Minibinder edits against a betaproteobacterial HAD domain-containing protein

The starting design is a helical minibinder of 69 residues that rests mainly by its first and third helices on its target, a HAD domain-containing protein from Betaproteobacteria. All structures and effects described here are predictions, and none comes from a binding measurement.

Target sequence: MTTLFSDFDGVLHPADAATFDCTGRLVADPRLFAWLPVLADILVPYPAVRIVVSSDWRRWLDDDNLRRVLGPLAPRFAGVVQTWGASRVDEILTEARRRKLTTWLAVDDHPTVVAASRRDARFIACEPDTGLSALPVQVRLRATLADLVNRS

Starting binder sequence: MKKKYEDFSDVLLYVLEVVEKGTNVEELKEYLKEYPFPDKDEVQVVINIAKLWNKDEIVEFLEEIKEKL

Modelled complex:
């Protein structure tokens, strides 16, 4: 079984789509989740891939609402990264260890993931402004999924 | 770490639940009479998600709501 750790901001929509009003409430930006269909298309060949949310959105939405915003990917929802740490990479590695995962990957625009992606193919780096809309990211994600799923 | 934010508005979250469950448009109409969407942007987010769920009847209704705001 393969687990995808998925960020939202800078992955499923532009990073600047997630903003807060003066009362501290998350603003409903119509660009939110605009690139979710891209992820859905990439995952079509892999019905057994589960999604664990690594996004800061796990601070703001409960699990039911996180699952709902995933749309067609909602059946894949397998919870959230429970660890809060100094870096996104550390949070993901700790969660993978906690779940005893042998096969996983992560897609994220966080600077620690960008750095890790240069030495570990399981980390797929996004640019914050283009996320999954960028063809090079889509190519890398498809290749990594094919490699991980075919190995297991 | 201290949670500083609540969920989206209650209306947005309720409509997301309805979209997922495929509840008919009439139940949604009754809810929105009492608890209307506060602005077009919240409706648009739900429309986008409802399209992902392939809920065409709900999408059509939500587009009508958006045009009235």
């Amino acid at each position: 079984m393969t687990t995808l750790f998925s960020d939202f901001d800078g992955v499923l929509h532009p990073a600047d789509a997630a903003t807060f009003d003066c009362t501290g409430r998350l603003v409903a930006d119509p660009r939110l989740f605009a690139w979710l269909p891209v992820l859905a298309d990439i995952l079509v060949p892999y019905p057994a891939v589960r999604i664990v949310v690594s996004s800061d959105w796990r601070r703001w939405l409960d699990d039911d609402n996180l699952r709902r915003v995933l749309g067609p990917l909602a059946p894949r929802f397998a919870g959230v990264v429970q660890t809060w740490g100094a870096s996104r990479v550390d949070e993901i590695l700790t969660e993978a260890r906690r779940r005893k995962l042998t096969t996983w990957l992560a897609v994220d625009d966080h600077p620690t993931v960008v750095a890790a992606s240069r030495r570990d193919a399981r980390f797929i780096a996004c640019e914050p402004d283009t996320g999954l809309s960028a063809l090079p990211v889509q190519v890398r994600l498809r290749a990594t999924l094919a490699d991980l799923v075919n190995r297991s | 770490m201290k949670k500083k934010y609540e969920d989206f508005s209650d209306v947005l979250l309720y409509v997301l639940e309805v979209v997922e469950k495929g509840t008919n448009v009439e139940e949604l109409k009754e809810y929105l009479k009492e608890y209307p969407f506060p602005d077009k942007d919240e409706v648009q987010v739900v429309i986008n998600i409802a399209k992902l769920w392939n809920k065409d009847e709900i999408v059509e209704f939500l587009e009508e709501i958006k045009e009235k705001l």

On binder helix 1, Phe8 lies among the target's Leu26, Ala28, Leu32, Trp57 and Leu61. Further along, Leu13, Leu16 and Glu20 meet Asn65, Arg68 and Arg67 of a target helix. On binder helix 3, Asp41, Gln44, Val45 and Asn48 cover the target loop carrying Ala28 and Pro30, while Ile49, Leu52 and Trp53 reach the target's Val69, Pro37, Gly71 and Pro72. Each mutant is built on the best design so far, called the current lead, and compared with it.

The p.Asp41Phe mutant, set against the starting design, is predicted to be a weaker binder. Binder Asp41 rests on target Pro30, and with phenylalanine there the binder has no reliable placement. Aromatic rings often stack well on proline, but this one may be too bulky for the space beside the loop.

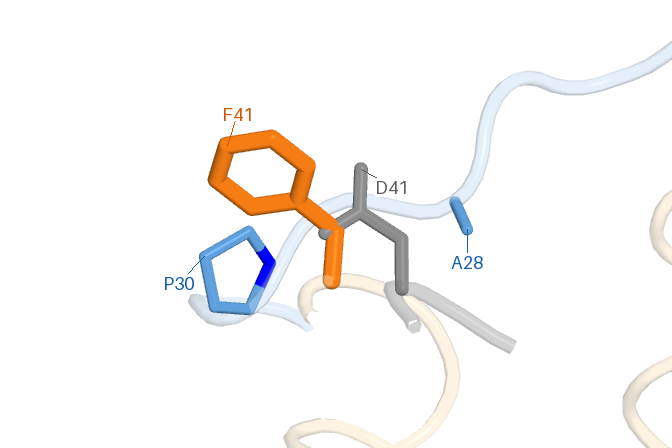
The p.Asp41Phe edit near target Ala28 and Pro30, with the old side chain in gray, the new one in orange and target residues in blue. These views use one predicted model apiece and draw its polar contacts as dashes; the text counts only contacts that most of the models share.

On this prediction, p.Leu13Lys + p.Gln44Met would make binding weaker. In the current lead, binder Leu13 touches target Asn65 and binder Gln44 touches target Pro30; the mutant's position is uncertain. Lysine brings a positive charge near target Arg68, which may be unfavorable, but its effect cannot be separated from that of the methionine.

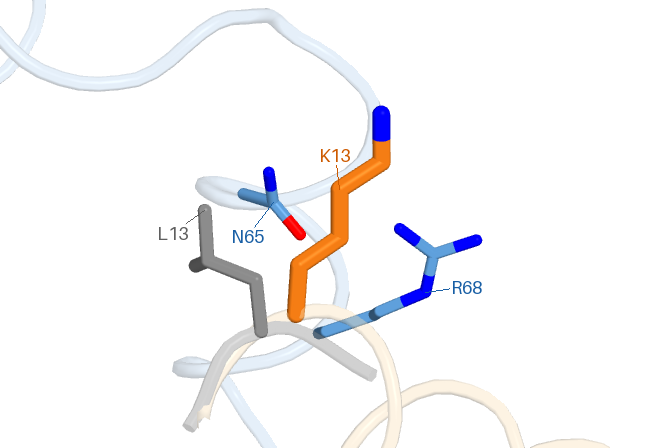
The p.Leu13Lys edit near target Asn65 and Arg68, with the mutant laid onto the earlier design's pose.

With p.Asp7Ser + p.Leu52Lys, the binder is likely much poorer than the current lead. Binder Asp7, in the loop before helix 1, only grazes target Trp60 and Leu61, whereas binder Leu52 lies against target Pro37 and Pro72. No dependable complex emerges for the mutant. Placing a charge on that nonpolar patch is a plausible cost, though losing the aspartate may also matter.

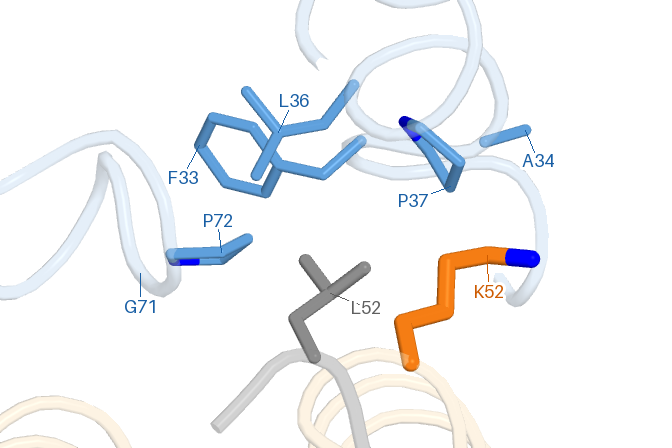
The p.Leu52Lys edit among target Phe33, Leu36, Pro37, Gly71 and Pro72.

The pair p.Leu13Asn + p.Ile49Leu likely makes a looser binder than the current lead. Binder Leu13 and Ile49 contact target Asn65 and Val69 respectively, and the mutant cannot be placed with confidence. Asparagine offers less nonpolar surface and suits a helix less well than leucine, while the second edit changes side-chain branching. Either could be responsible.

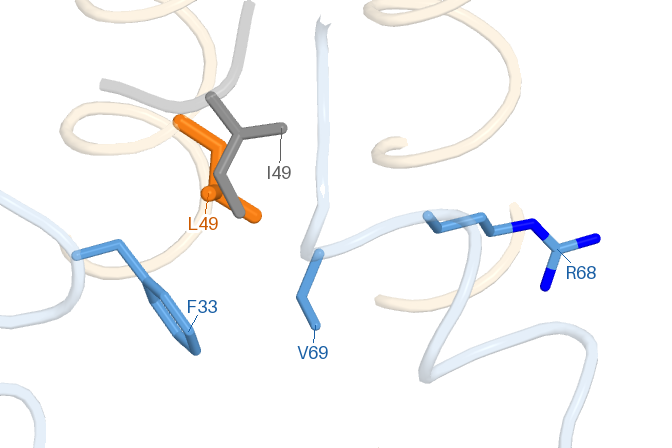
The p.Ile49Leu edit beside target Phe33, Arg68 and Val69.

The predicted consequence of p.Ile49Gln is greatly strengthened binding. Binder Ile49 sits against target Val69, but the glutamine only brushes Phe33, Arg68 and Val69, and the binder shifts on the target. Binder Asp7 gains a salt bridge to target Arg25, and binder Leu13 and Leu16 gain contact with target Leu61 and Val69 respectively. In exchange, binder Phe8 leaves target Trp57 and binder Leu52 leaves target Pro72.

The glutamine's own contacts do not explain the gain. Replacing a stiff, branched side chain with a flexible one may let helix 1 settle into a better position. This mutant becomes the current lead.

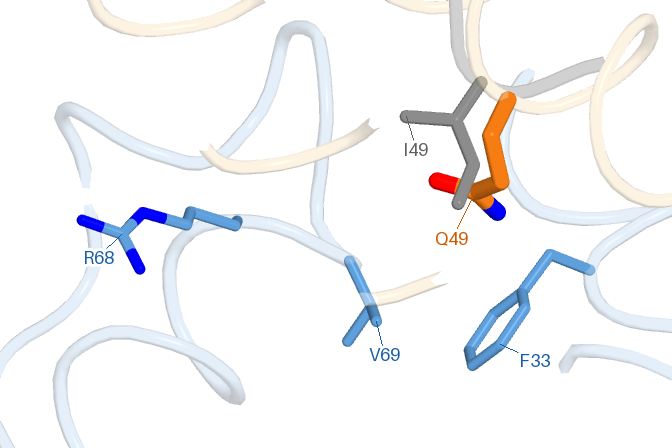
The p.Ile49Gln edit beside target Phe33, Arg68 and Val69.

Computed binding places p.Asp7Asn + p.Glu17Asp far below the current lead. Binder Asn7 still touches target Arg25 but, being neutral, cannot keep the salt bridge. Binder residue 17, on helix 1, trades a packing contact with target Arg68 for a salt bridge to it. Nearby, binder Leu16 loses target Val69 and binder Glu20 no longer lies against Arg68, although binder Leu52 regains target Pro72. The new ion pair apparently fails to offset these losses, and neither edit can be blamed alone.

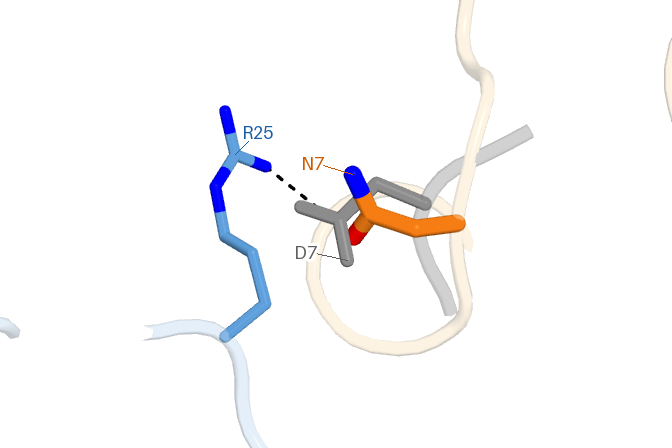
The p.Asp7Asn edit next to target Arg25.

The p.Asp41Leu mutant, set against the current lead, is predicted to be an equivalent binder. Leucine rests on target Pro30 as the aspartate does. Binder Val45 takes over from Gln44 in touching that proline, and binder Leu52 picks up target Leu36. The charge at position 41 thus seems dispensable, and a medium aliphatic side chain is tolerated. The current lead keeps Asp41.

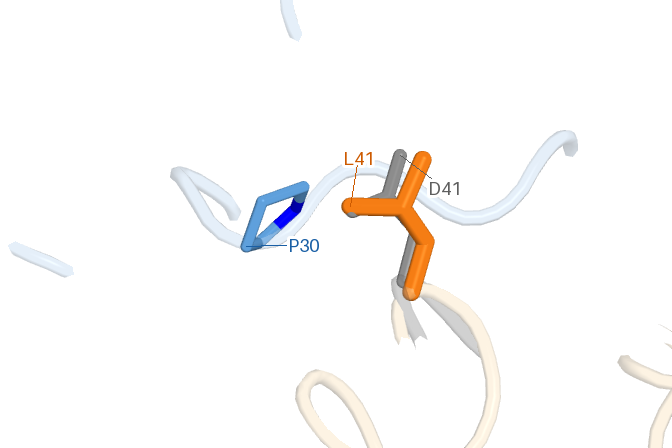
The p.Asp41Leu edit next to target Pro30.

On this prediction, p.Glu20Lys would make binding much weaker. Binder Glu20 forms salt bridges with both target Arg67 and Arg68, and after the charge reversal no trustworthy binding arrangement remains. The likely reason is that lysine removes both attractions and sets a positive charge against the two arginines.

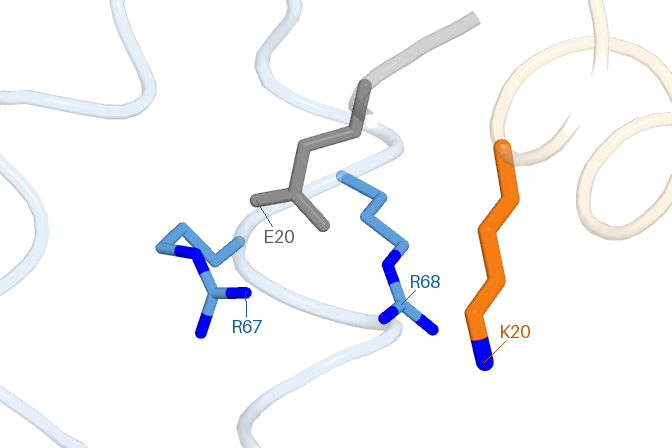
The p.Glu20Lys edit facing target Arg67 and Arg68, with the mutant laid onto the earlier design's pose.

With p.Leu13Phe + p.Glu20Asp, the binder is likely better than the current lead. Binder Phe13 keeps the leucine's contacts with target Leu61 and Asn65 and extends to Val69. Binder Asp20, though shorter than glutamate, holds both salt bridges to target Arg67 and Arg68. On helix 3, binder Val45 adds target Pro30 and binder Leu52 adds target Leu36.

Fuller nonpolar coverage with the charge pairing intact is a reasonable explanation, but neither edit is tested alone. Both are carried forward with Gln49 in the new current lead.

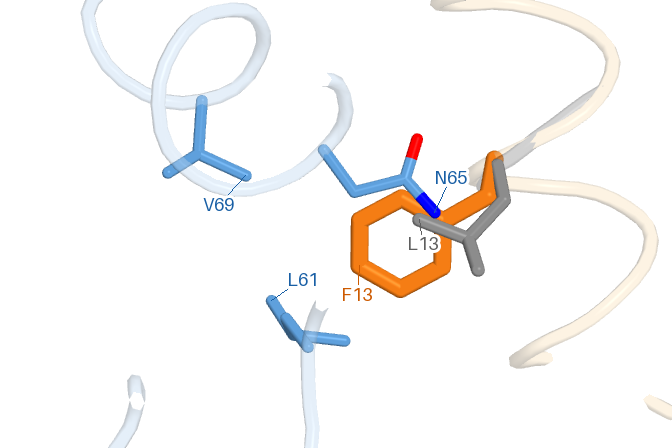
The p.Leu13Phe edit against target Leu61, Asn65 and Val69.

The pair p.Asp41Tyr + p.Glu42Leu likely makes a far looser binder than the current lead. Binder Asp41 and Glu42 lie on target Pro30 and Ala28 respectively, and the mutant finds no convincing position. Together with the phenylalanine result, this suggests that a ring at position 41 crowds the target loop. Removing Glu42 may contribute as well.

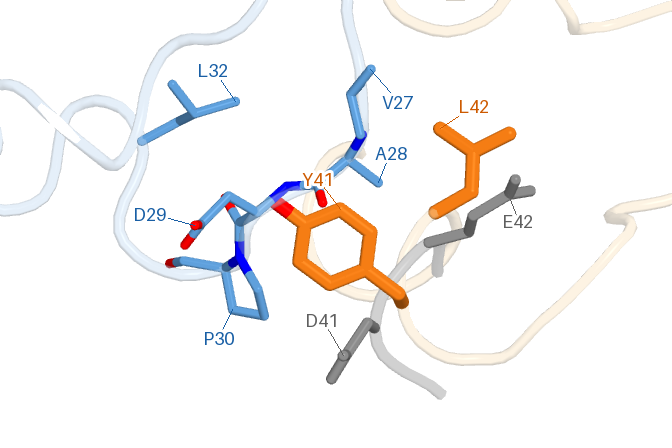
The p.Asp41Tyr + p.Glu42Leu edits by target Val27 to Pro30 and Leu32, with the mutant laid onto the earlier design's pose.

The predicted consequence of p.Ser9Met + p.Asp41Val is preserved binding. On helix 1, binder Met9 keeps the serine's contacts with target Arg25 and Leu26 but not its hydrogen bond to the Leu26 backbone. Binder Val41 touches target Ala28 instead of Pro30, while binder Glu42 and Val45 lose Ala28 and Pro30 respectively. The hydrogen bond appears not to be essential, at least in this combination. Neither edit is carried forward.

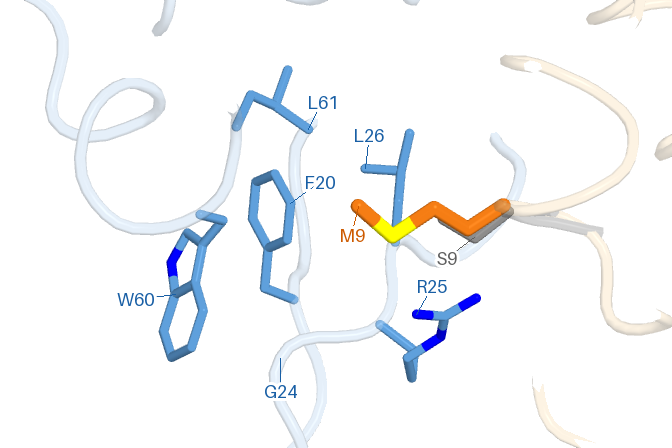
The p.Ser9Met edit near target Arg25, Leu26, Trp60 and Leu61.

Computed binding places p.Leu12Phe level with the current lead. Binder Leu12, on helix 1, hardly reaches target Leu26, whereas phenylalanine settles against both Leu26 and Val69. Its neighbor Phe13 trades Val69 for Leu26, and binder Asp7 loses its packing against target Arg25. The larger ring seems to redistribute contacts with no net benefit, and Leu12 stays.

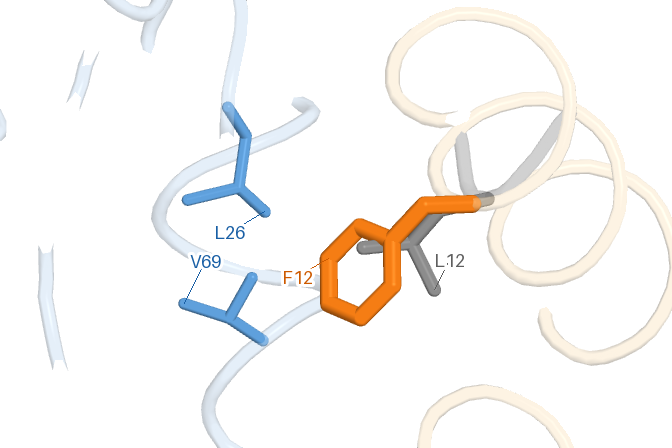
The p.Leu12Phe edit by target Leu26 and Val69.

The p.Phe61Val mutant, set against the current lead, is expected to bind about equally well. Binder residue 61 is on helix 4 and makes no lasting contact with the target as either amino acid, which probably explains the lack of effect. The result says little about the binder's own stability, and Phe61 is retained.

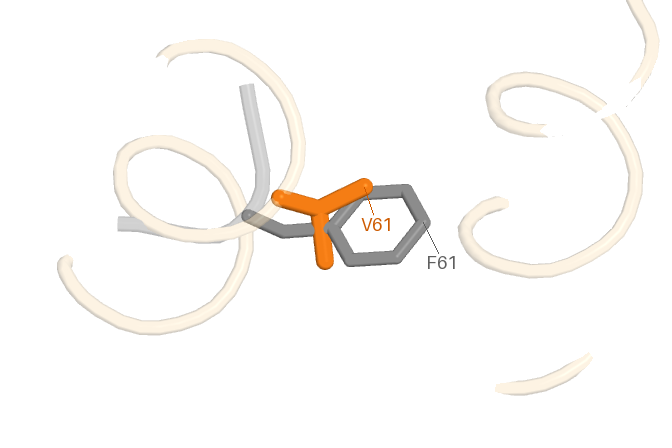
The p.Phe61Val edit, with no target residue close enough to be drawn.

On this prediction, p.Phe8Leu would make binding much weaker. In the current lead, binder Phe8 lies across target Val27 and Ala28. Leucine contacts Leu26 instead, and the binder moves, breaking the salt bridge from its Asp7 to target Arg25 and parting its Leu16 from target Val69. Binder Lys21 also moves away from the like-charged target Arg68, without rescuing the outcome. The broad ring probably holds helix 1 in place in a way that the smaller leucine cannot.

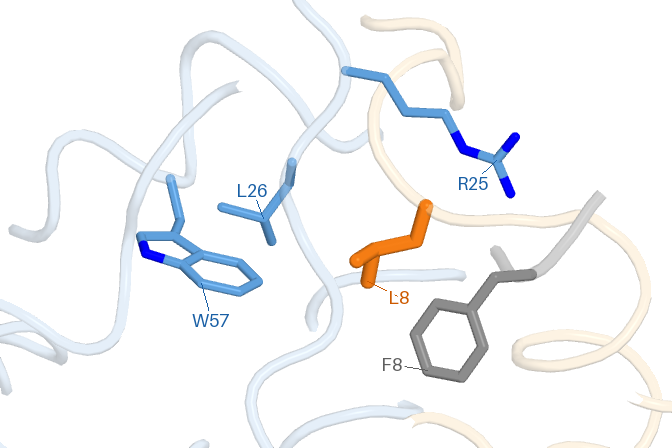
The p.Phe8Leu edit near target Arg25, Leu26 and Trp57, with the old binder laid onto the new pose.

With p.Leu12Asp, the binder is likely much poorer than the current lead. Binder Leu12 has only a glancing contact with target Leu26, yet the aspartate mutant has no well-defined position on the target. So light a contact hardly accounts for the loss. Since phenylalanine is tolerated, the site probably needs to be nonpolar, and a carboxylate may be costly to bury or may disturb the binder's helix.

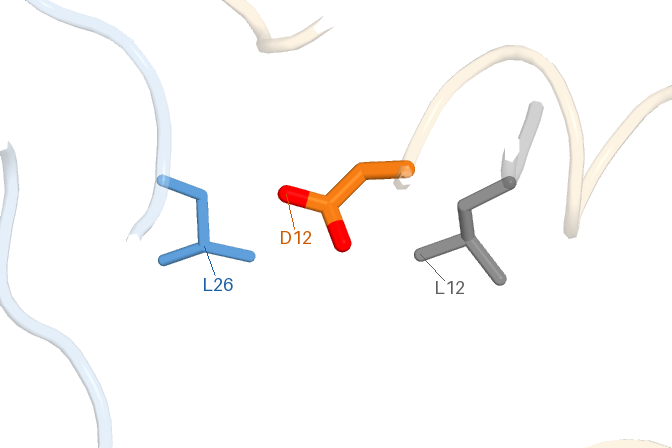
The p.Leu12Asp edit next to target Leu26.

The pair p.Ser9Ile + p.Glu17Gln likely makes a looser binder than the current lead. Binder Ile9 loses the serine's contact with target Arg25 and its hydrogen bond to the Leu26 backbone, and only skims Leu26. Binder Gln17 still lies against target Arg68 but carries no negative charge. Methionine at position 9 also lacks the hydrogen bond without apparent cost, so the poorer fit of branched isoleucine or the lost charge is the more plausible cause.

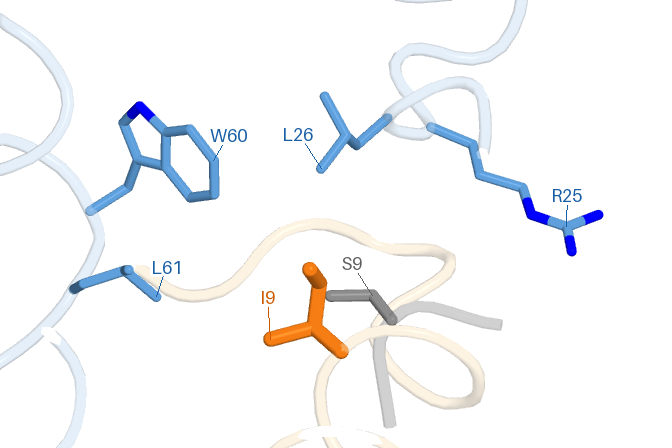
The p.Ser9Ile edit near target Arg25, Leu26, Trp60 and Leu61.

The best design overall is p.Leu13Phe + p.Glu20Asp + p.Ile49Gln. It has a confidently modelled interface and is predicted to bind far better than the starting design.

Final binder sequence: MKKKYEDFSDVLFYVLEVVDKGTNVEELKEYLKEYPFPDKDEVQVVINQAKLWNKDEIVEFLEEIKEKL

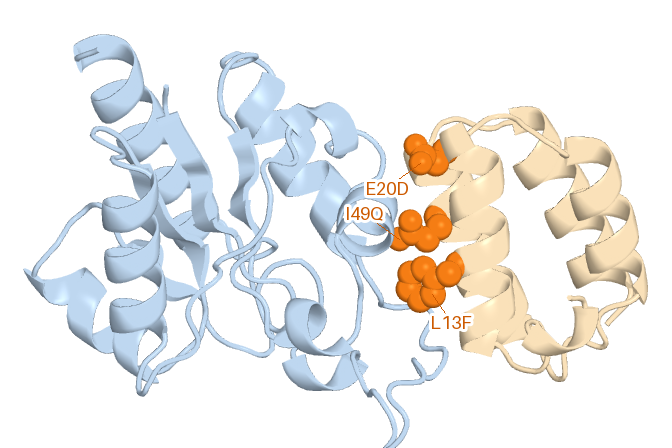
The final complex, with the target in pale blue, the binder in pale orange and the side chains that differ from the start as orange spheres.

For this target, the predictions favor a binder whose first helix combines nonpolar packing with acidic side chains at either end. Binder position 8 is best aromatic, over target Val27 and Ala28, and position 12 nonpolar. Position 13 does well with phenylalanine against target Leu61, Asn65 and Val69, with binder Leu16 alongside. Position 20 needs an acid for target Arg67 and Arg68. Keeping binder Asp7, which pairs with target Arg25, and Glu17, beside Arg68, is also favored, though neither is edited alone.

On binder helix 3, the predictions favor glutamine over isoleucine at position 49 and accept aspartate, leucine or valine at 41. Binder Val45 and Asn48 on the target's Pro30 loop, Leu52 on its Leu36 and Pro37, and Trp53 on its Arg68, Gly71 and Ala74 complete the modelled interface. The clearest things to avoid in the binder are lysine at 20, aspartate at 12, leucine at 8 and an aromatic ring at 41. Lysine or asparagine at 13, lysine at 52 and isoleucine at 9 also look unfavorable, on the less certain evidence of paired edits.